Interviewer: The target is a bacterial cyclic nucleotide-binding domain-containing protein: MTTIDLFANAKDFEIIPEGQVIFAQGGIADHMYVVIEGEVEIFIDGKLLDTTSAGGIVGEMALIYSTPRSATAIAKTECKLVPVDQKRFNFLVQQTPNFAINVMKIMVERIRKLDALVLSH

The starting design is a 68-residue minibinder: SRERLIKELEKIEKEFRELMARNEKDLERIEKNGGDSPSKKFKLKIIKLAKKEAEFIRSVWELFDENQ

The predicted pose of the binder on its target:
């Protein structure tokens, strides 16, 4: 079961047009997003850090810290996103082992990409 | 199955530990380099972000483990 399959019947999805800001660095944060369709670019201080596609997540720091958004997310293409707050995230981790594993795999790969960025910059 | 789940978790844990060891070495190397260049500031910000992502992974791990 993929992350996308888990959200296939979600009715609270949001459609974000190409080029639109999904959330801005410094903005209020109380949920993350699961990317169902499209590509999302992540920026810090105007520099591109990563691109996240279908099956990925963005904005997850909101689930650990009551802090402003640490990055800006912009729709590179039209996106279909599912907002996930702390309660829903906890429920999914507790009830769906494959979701928890997939999230951890995504985050390990994100750290790998960040390490590579440090070496290249 | 439970066996496959445990194997995947062990693989994730191993990769996570290797990445965090690399992250710590990079932090030490960059801090030793003198100066306060924009490149150094950006690298430090990225390393701190990686540490925050690691805290997220640990929180997911703990929540998952509590419910097993």
């Amino acid at each position: 079961m993929t992350t996308i399959d888990l959200f296939a019947n979600a009715k609270d999805f949001e459609i974000i047009p190409e080029g639109q800001v999904i959330f801005a660095q410094g903005g209020i944060a109380d949920h993350m997003y699961v990317v169902i369709e499209g590509e999302v670019e992540i920026f810090i201080d105007g520099k591109l850090l990563d691109t996240t596609s279908a099956g990925g997540i963005v904005g997850e720091m909101a689930l650990i810290y009551s802090t402003p958004r640490s990055a800006t997310a912009i729709a590179k293409t039209e996106c279909k996103l599912v907002p996930v707050d702390q309660k829903r995230f906890n429920f999914l981790v507790q009830q769906t082992p494959n979701f928890a594993i997939n999230v951890m795999k995504i985050m390990v790969e994100r750290i790998r990409k960040l390490d590579a960025l440090v070496l290249s910059h | 199955s439970r066996e496959r789940l445990i194997k995947e978790l062990e693989k994730i844990e191993k990769e996570f530990r290797e990445l965090m060891a690399r992250n710590e070495k990079d932090l030490e190397r960059i801090e030793k380099n003198g100066g306060d260049s924009p490149s150094k500031k950006f690298k430090l910000k990225i390393i701190k972000l990686a540490k925050k992502e690691a805290e997220f992974i640990r929180s997911v791990w703990e929540l998952f483990d509590e419910n097993q």

How does it sit?

Designer: Two helices lie against the target. On the first, Leu5, Ile12 and Leu19 follow the target's surface from Pro97 to Arg112. The second runs from target Lys47 and Val118, past Met107, to Gln94. All structures and binding outcomes here are computed predictions, not measurements.

Interviewer: Say we put F42M, L49F and I57V into the binder. Gain, loss, or no real change?

Designer: A predicted gain, and this mutant becomes the reference that further changes build on. Binder Leu49 touches only target Leu114, whereas Phe49 also reaches Ile44, Leu49, Met61, Ser70 and Ala71. Met42 keeps target Lys47, and Val57 keeps only Met107. The ring plausibly fills a hydrophobic hollow, but no single change can take the credit.

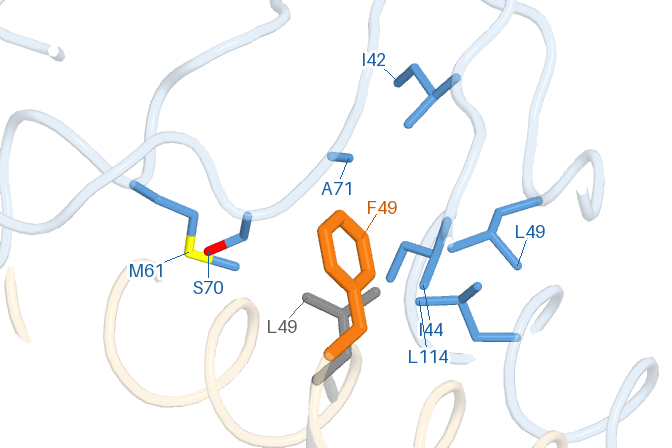
L49F, with the old side chain gray, the new one orange, and target residues including Ile44, Met61 and Leu114 blue. In every panel, a dashed line is a polar contact in that particular model; the text counts only contacts that most of the models share.

Interviewer: Is E53Q deleterious to binding?

Designer: No, it is predicted to be neutral, so the reference stays. Binder Glu53 forms a salt bridge with target Arg110 but sits near the negative Glu60. Glutamine hydrogen-bonds to both, so relief from repulsion may offset the lost bridge.

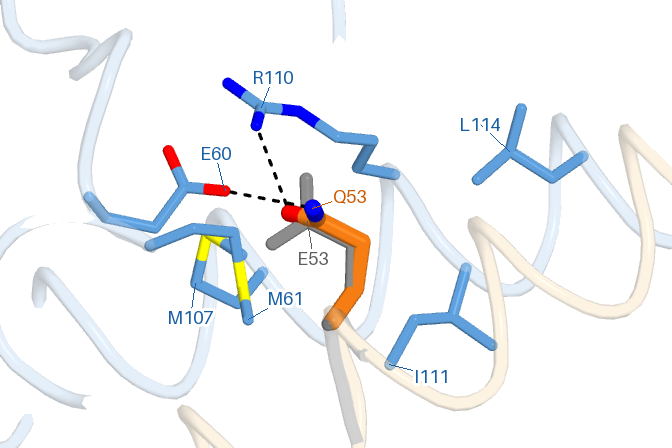
E53Q with target Glu60, Met107, Arg110 and Ile111.

Interviewer: Will the target be bound less tightly after M42I, I46L and E53V?

Designer: Yes, far less tightly in the prediction. The binder shifts: residue 46 leaves target Leu114 and Val118 for the area around Met61, and residue 53 leaves Arg110 for Phe89, Met104 and Met107. Any of the three changes could be responsible.

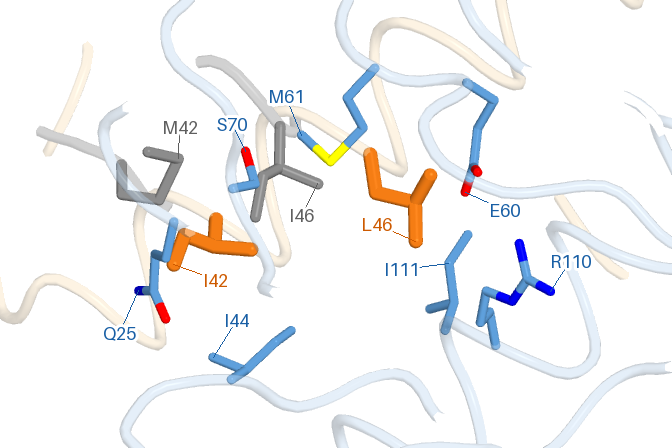
I46L and M42I with target Ile44, Met61 and Arg110, the old binder laid onto the new pose.

Interviewer: What is the expected outcome of E8S, F56G and L63K?

Designer: Probably greatly diminished binding. Binder Phe56 nestles among target Ile57, Leu63, Ile64, Phe89, Val103 and Met107, while glycine offers just a backbone hydrogen bond to Tyr65. Ser8 loses the salt bridge to target Lys105, and Lys63 only grazes the surface. The emptied pocket is a likely cause, though not isolated.

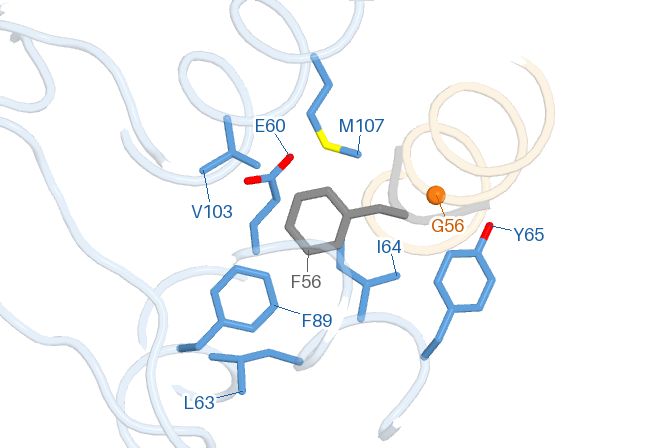
F56G with target Ile64, Tyr65, Phe89 and Met107.

Interviewer: Suppose we introduce L19F. Gain, loss, or no real change?

Designer: A large predicted loss. Binder Leu19 fits against target Val108, Ile111 and Arg112. Phenylalanine keeps only Ile111 and meets Asp115, suggesting the ring is too bulky for the original seat.

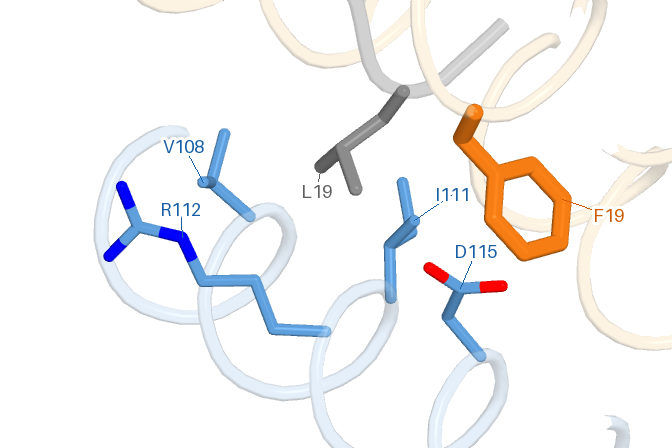
L19F with target Val108, Ile111, Arg112 and Asp115.

Interviewer: Is E53T deleterious?

Designer: Yes, severely so, as modelled. Threonine hydrogen-bonds to target Tyr65 and touches Met107, but gives up Arg110, Met61 and Ile111. Since glutamine is tolerated, reach and shape seem to matter more than charge.

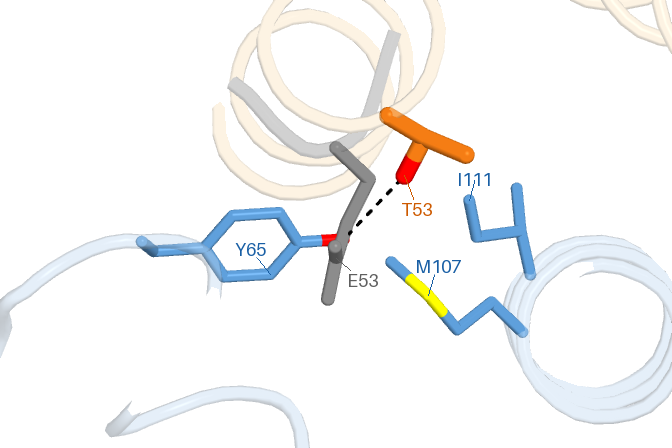
E53T with target Tyr65, Met107 and Ile111, the old binder laid onto the new pose.

Interviewer: Will the target be held less tightly after I12Q?

Designer: Yes, weaker binding is predicted. Both side chains lie against target Met104 and Lys105, but a polar amide is presumably a poorer partner for methionine and the carbon stem of lysine.

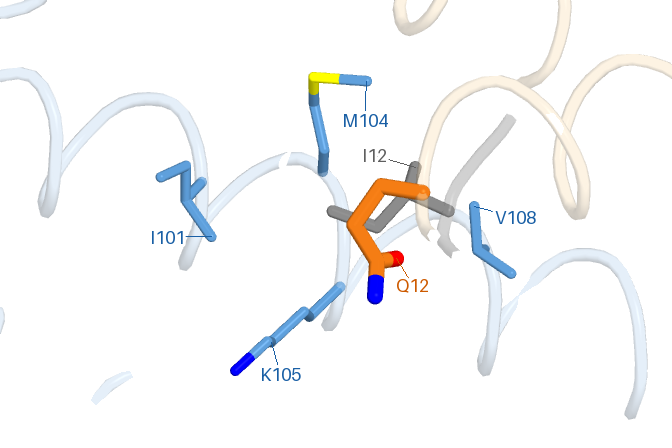
I12Q with target Met104 and Lys105.

Interviewer: What should we expect from N23G?

Designer: Probably unchanged binding, so the reference keeps Asn23. Its hydrogen bond to target Asp115 dwindles to a faint contact with glycine, which suggests that bond contributes little.

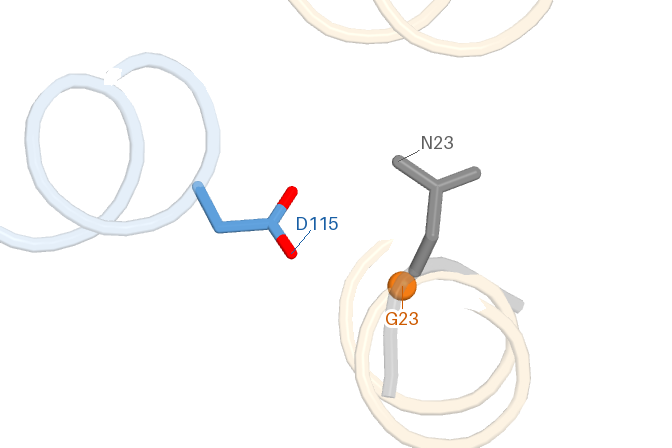
N23G with target Asp115.

Interviewer: Say we make E8Q. Gain, loss, or neither?

Designer: No real change is predicted, and Glu8 stays. The salt bridge to target Lys105 gives way to contact with Ile101, so this charge pair appears replaceable.

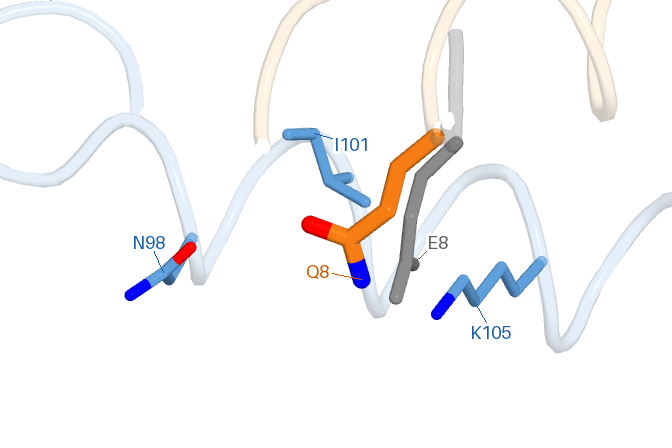
E8Q with target Asn98, Ile101 and Lys105.

Interviewer: Does L19K harm binding?

Designer: Yes, it is predicted to be strongly deleterious. Lysine keeps target Ile111 and gains a salt bridge to Asp115, but leaves Val108 and Arg112. Together with the phenylalanine result, this suggests the site wants a medium-sized aliphatic side chain.

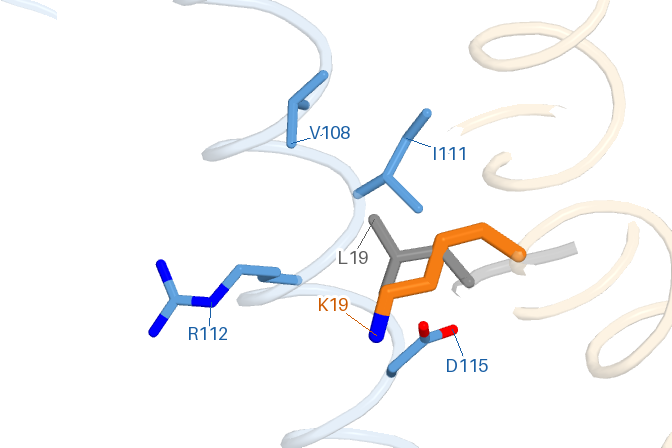
L19K with target Val108, Ile111, Arg112 and Asp115.

Interviewer: Will binding be less tight after L5A, F16Y and K45L?

Designer: Yes, much less tight, by prediction. Ala5 only brushes target Ile101 and Tyr16 only brushes Val108, where their predecessors make firmer contact. Leu45 trades the salt bridge with target Asp45 for contact with Lys47 and Leu49. The three effects cannot be separated.

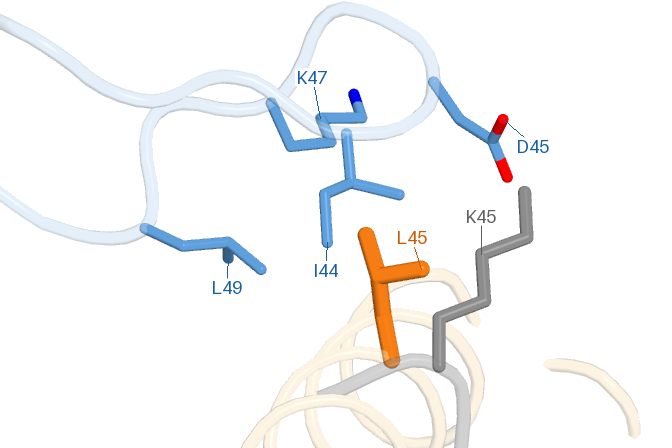
K45L with target Ile44, Asp45, Lys47 and Leu49.

Interviewer: What is the expected outcome of F56Y?

Designer: Probably diminished binding. Tyrosine retains target Glu60, Ile64, Phe89 and Met107 but loses Ile57, Leu63 and Val103. Burying a hydroxyl is costly, which may stop the ring from settling into this oily pocket.

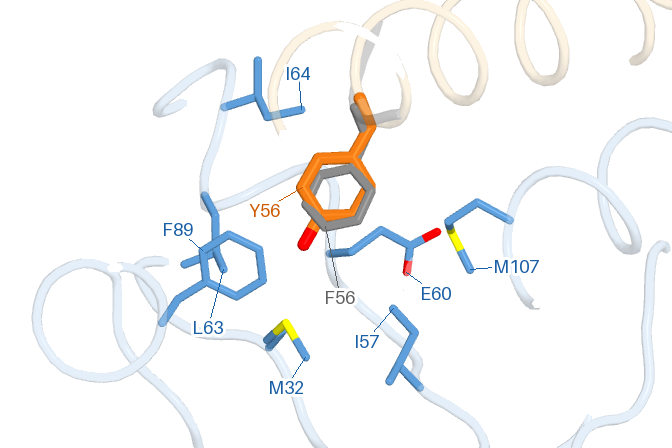
F56Y with target Ile57, Leu63, Ile64 and Phe89.

Interviewer: Say we combine E8Q, K52E and E53I. Gain, loss, or no real change?

Designer: A large predicted loss. The binder moves, with Glu52 leaving target Met61 and Ile53 leaving Arg110, and both settling against Tyr65. E8Q is neutral alone, and isoleucine branches near the backbone as threonine does, so position 53 is suspect, though K52E may contribute.

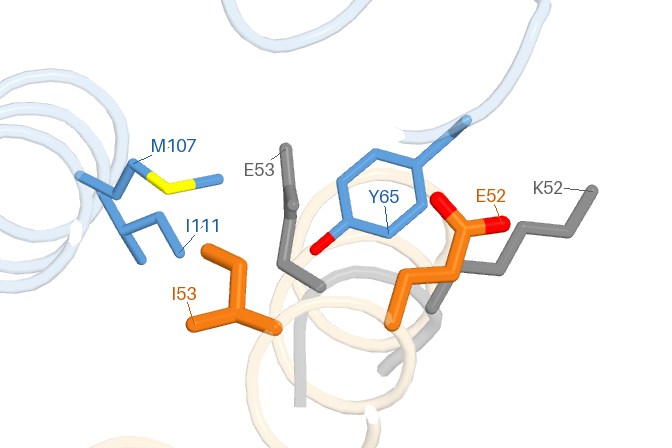
E53I and K52E with target Tyr65, Met107 and Ile111, the old binder laid onto the new pose.

Interviewer: Is W61A deleterious?

Designer: Yes, the predicted harm is large. Binder Trp61 touches only target Met104, yet with alanine, which makes no lasting contact, the pose shifts. That contact hardly explains so much damage; the large ring may also brace the binder's helices.

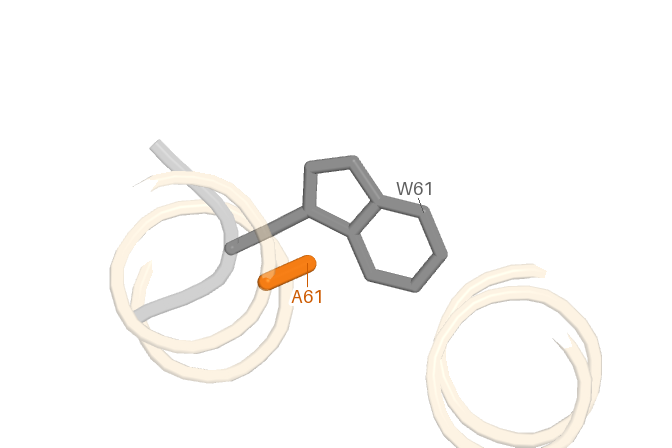
W61A, the old binder laid onto the new pose, with no target residue near enough to draw.

Interviewer: Will the target be bound less tightly after F16L?

Designer: No, more tightly, as modelled, and this mutant becomes the reference. Binder Phe16 rests on target Val108, while leucine merely grazes Ile111. Binder Leu5, Glu8 and Glu15 gain contacts with target Pro97, Ile101 and Val108 respectively, as others along that helix lapse. The helix may seat better, but the contacts give no clear explanation.

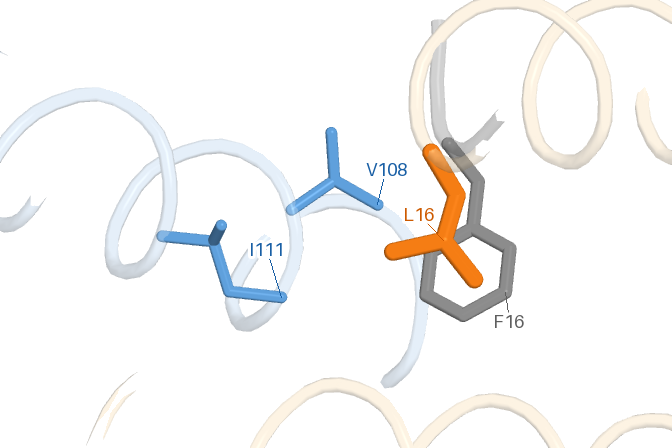
F16L with target Val108 and Ile111.

Interviewer: What do you expect from D26R?

Designer: Probably unchanged binding, so it is not carried forward. Arginine keeps the contact with target Val118, adds Leu119 and forms a salt bridge with Asp115. The cost of shedding water and fixing a flexible side chain may cancel those gains.

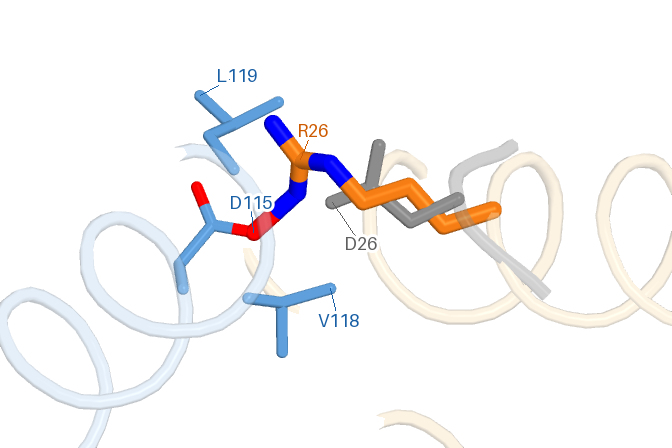
D26R with target Asp115, Val118 and Leu119.

Interviewer: Suppose we introduce N67Y. Gain, loss, or neither?

Designer: No real predicted change, and the reference stands. Asparagine and tyrosine both rest against target Gln94, and the ring finds no additional partner.

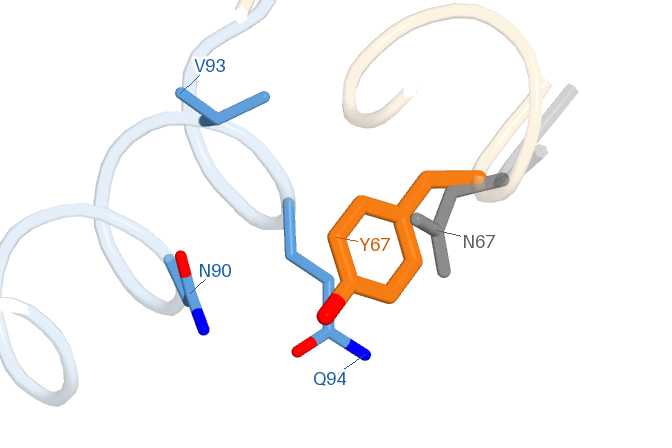
N67Y with target Asn90, Val93 and Gln94.

Interviewer: Which design comes out best?

Designer: The one carrying F16L, F42M, L49F and I57V, predicted to bind far better than the start: SRERLIKELEKIEKELRELMARNEKDLERIEKNGGDSPSKKMKLKIIKFAKKEAEFVRSVWELFDENQ

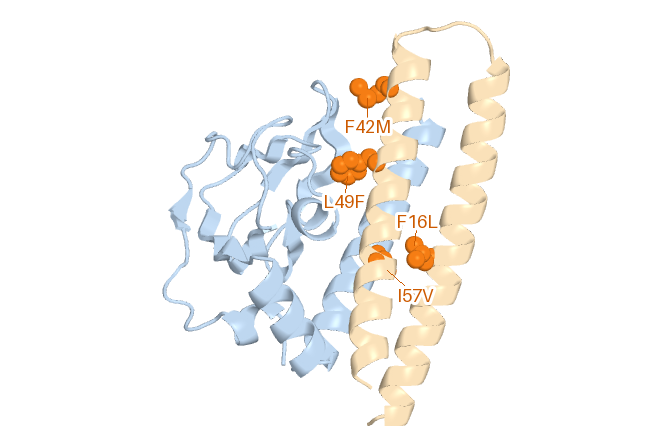
The final complex, target pale blue and binder pale orange, with side chains that differ from the start as orange spheres.

Interviewer: What does this target want from a binder?

Designer: The predictions favor well-fitted hydrophobic side chains. On the binder's first helix, that means Ile12 against target Met104, Leu19 against Ile111 and Arg112, and leucine over phenylalanine at 16. On the second, they favor Phe56 in the pocket by target Phe89, a bulky Trp61, and probably Phe49, whose gain comes alongside other changes. Position 53 does best with a long polar side chain, glutamate or glutamine, that reaches target Arg110.

They disfavor a polar amide at 12, an aromatic ring or lysine at 19, branching near the backbone at 53, a hydroxyl on the ring at 56 and truncation at 61. The changes at binder positions 8, 23, 26 and 67 make little difference alone, so an extra salt bridge or hydrogen bond is no guarantee of better predicted binding.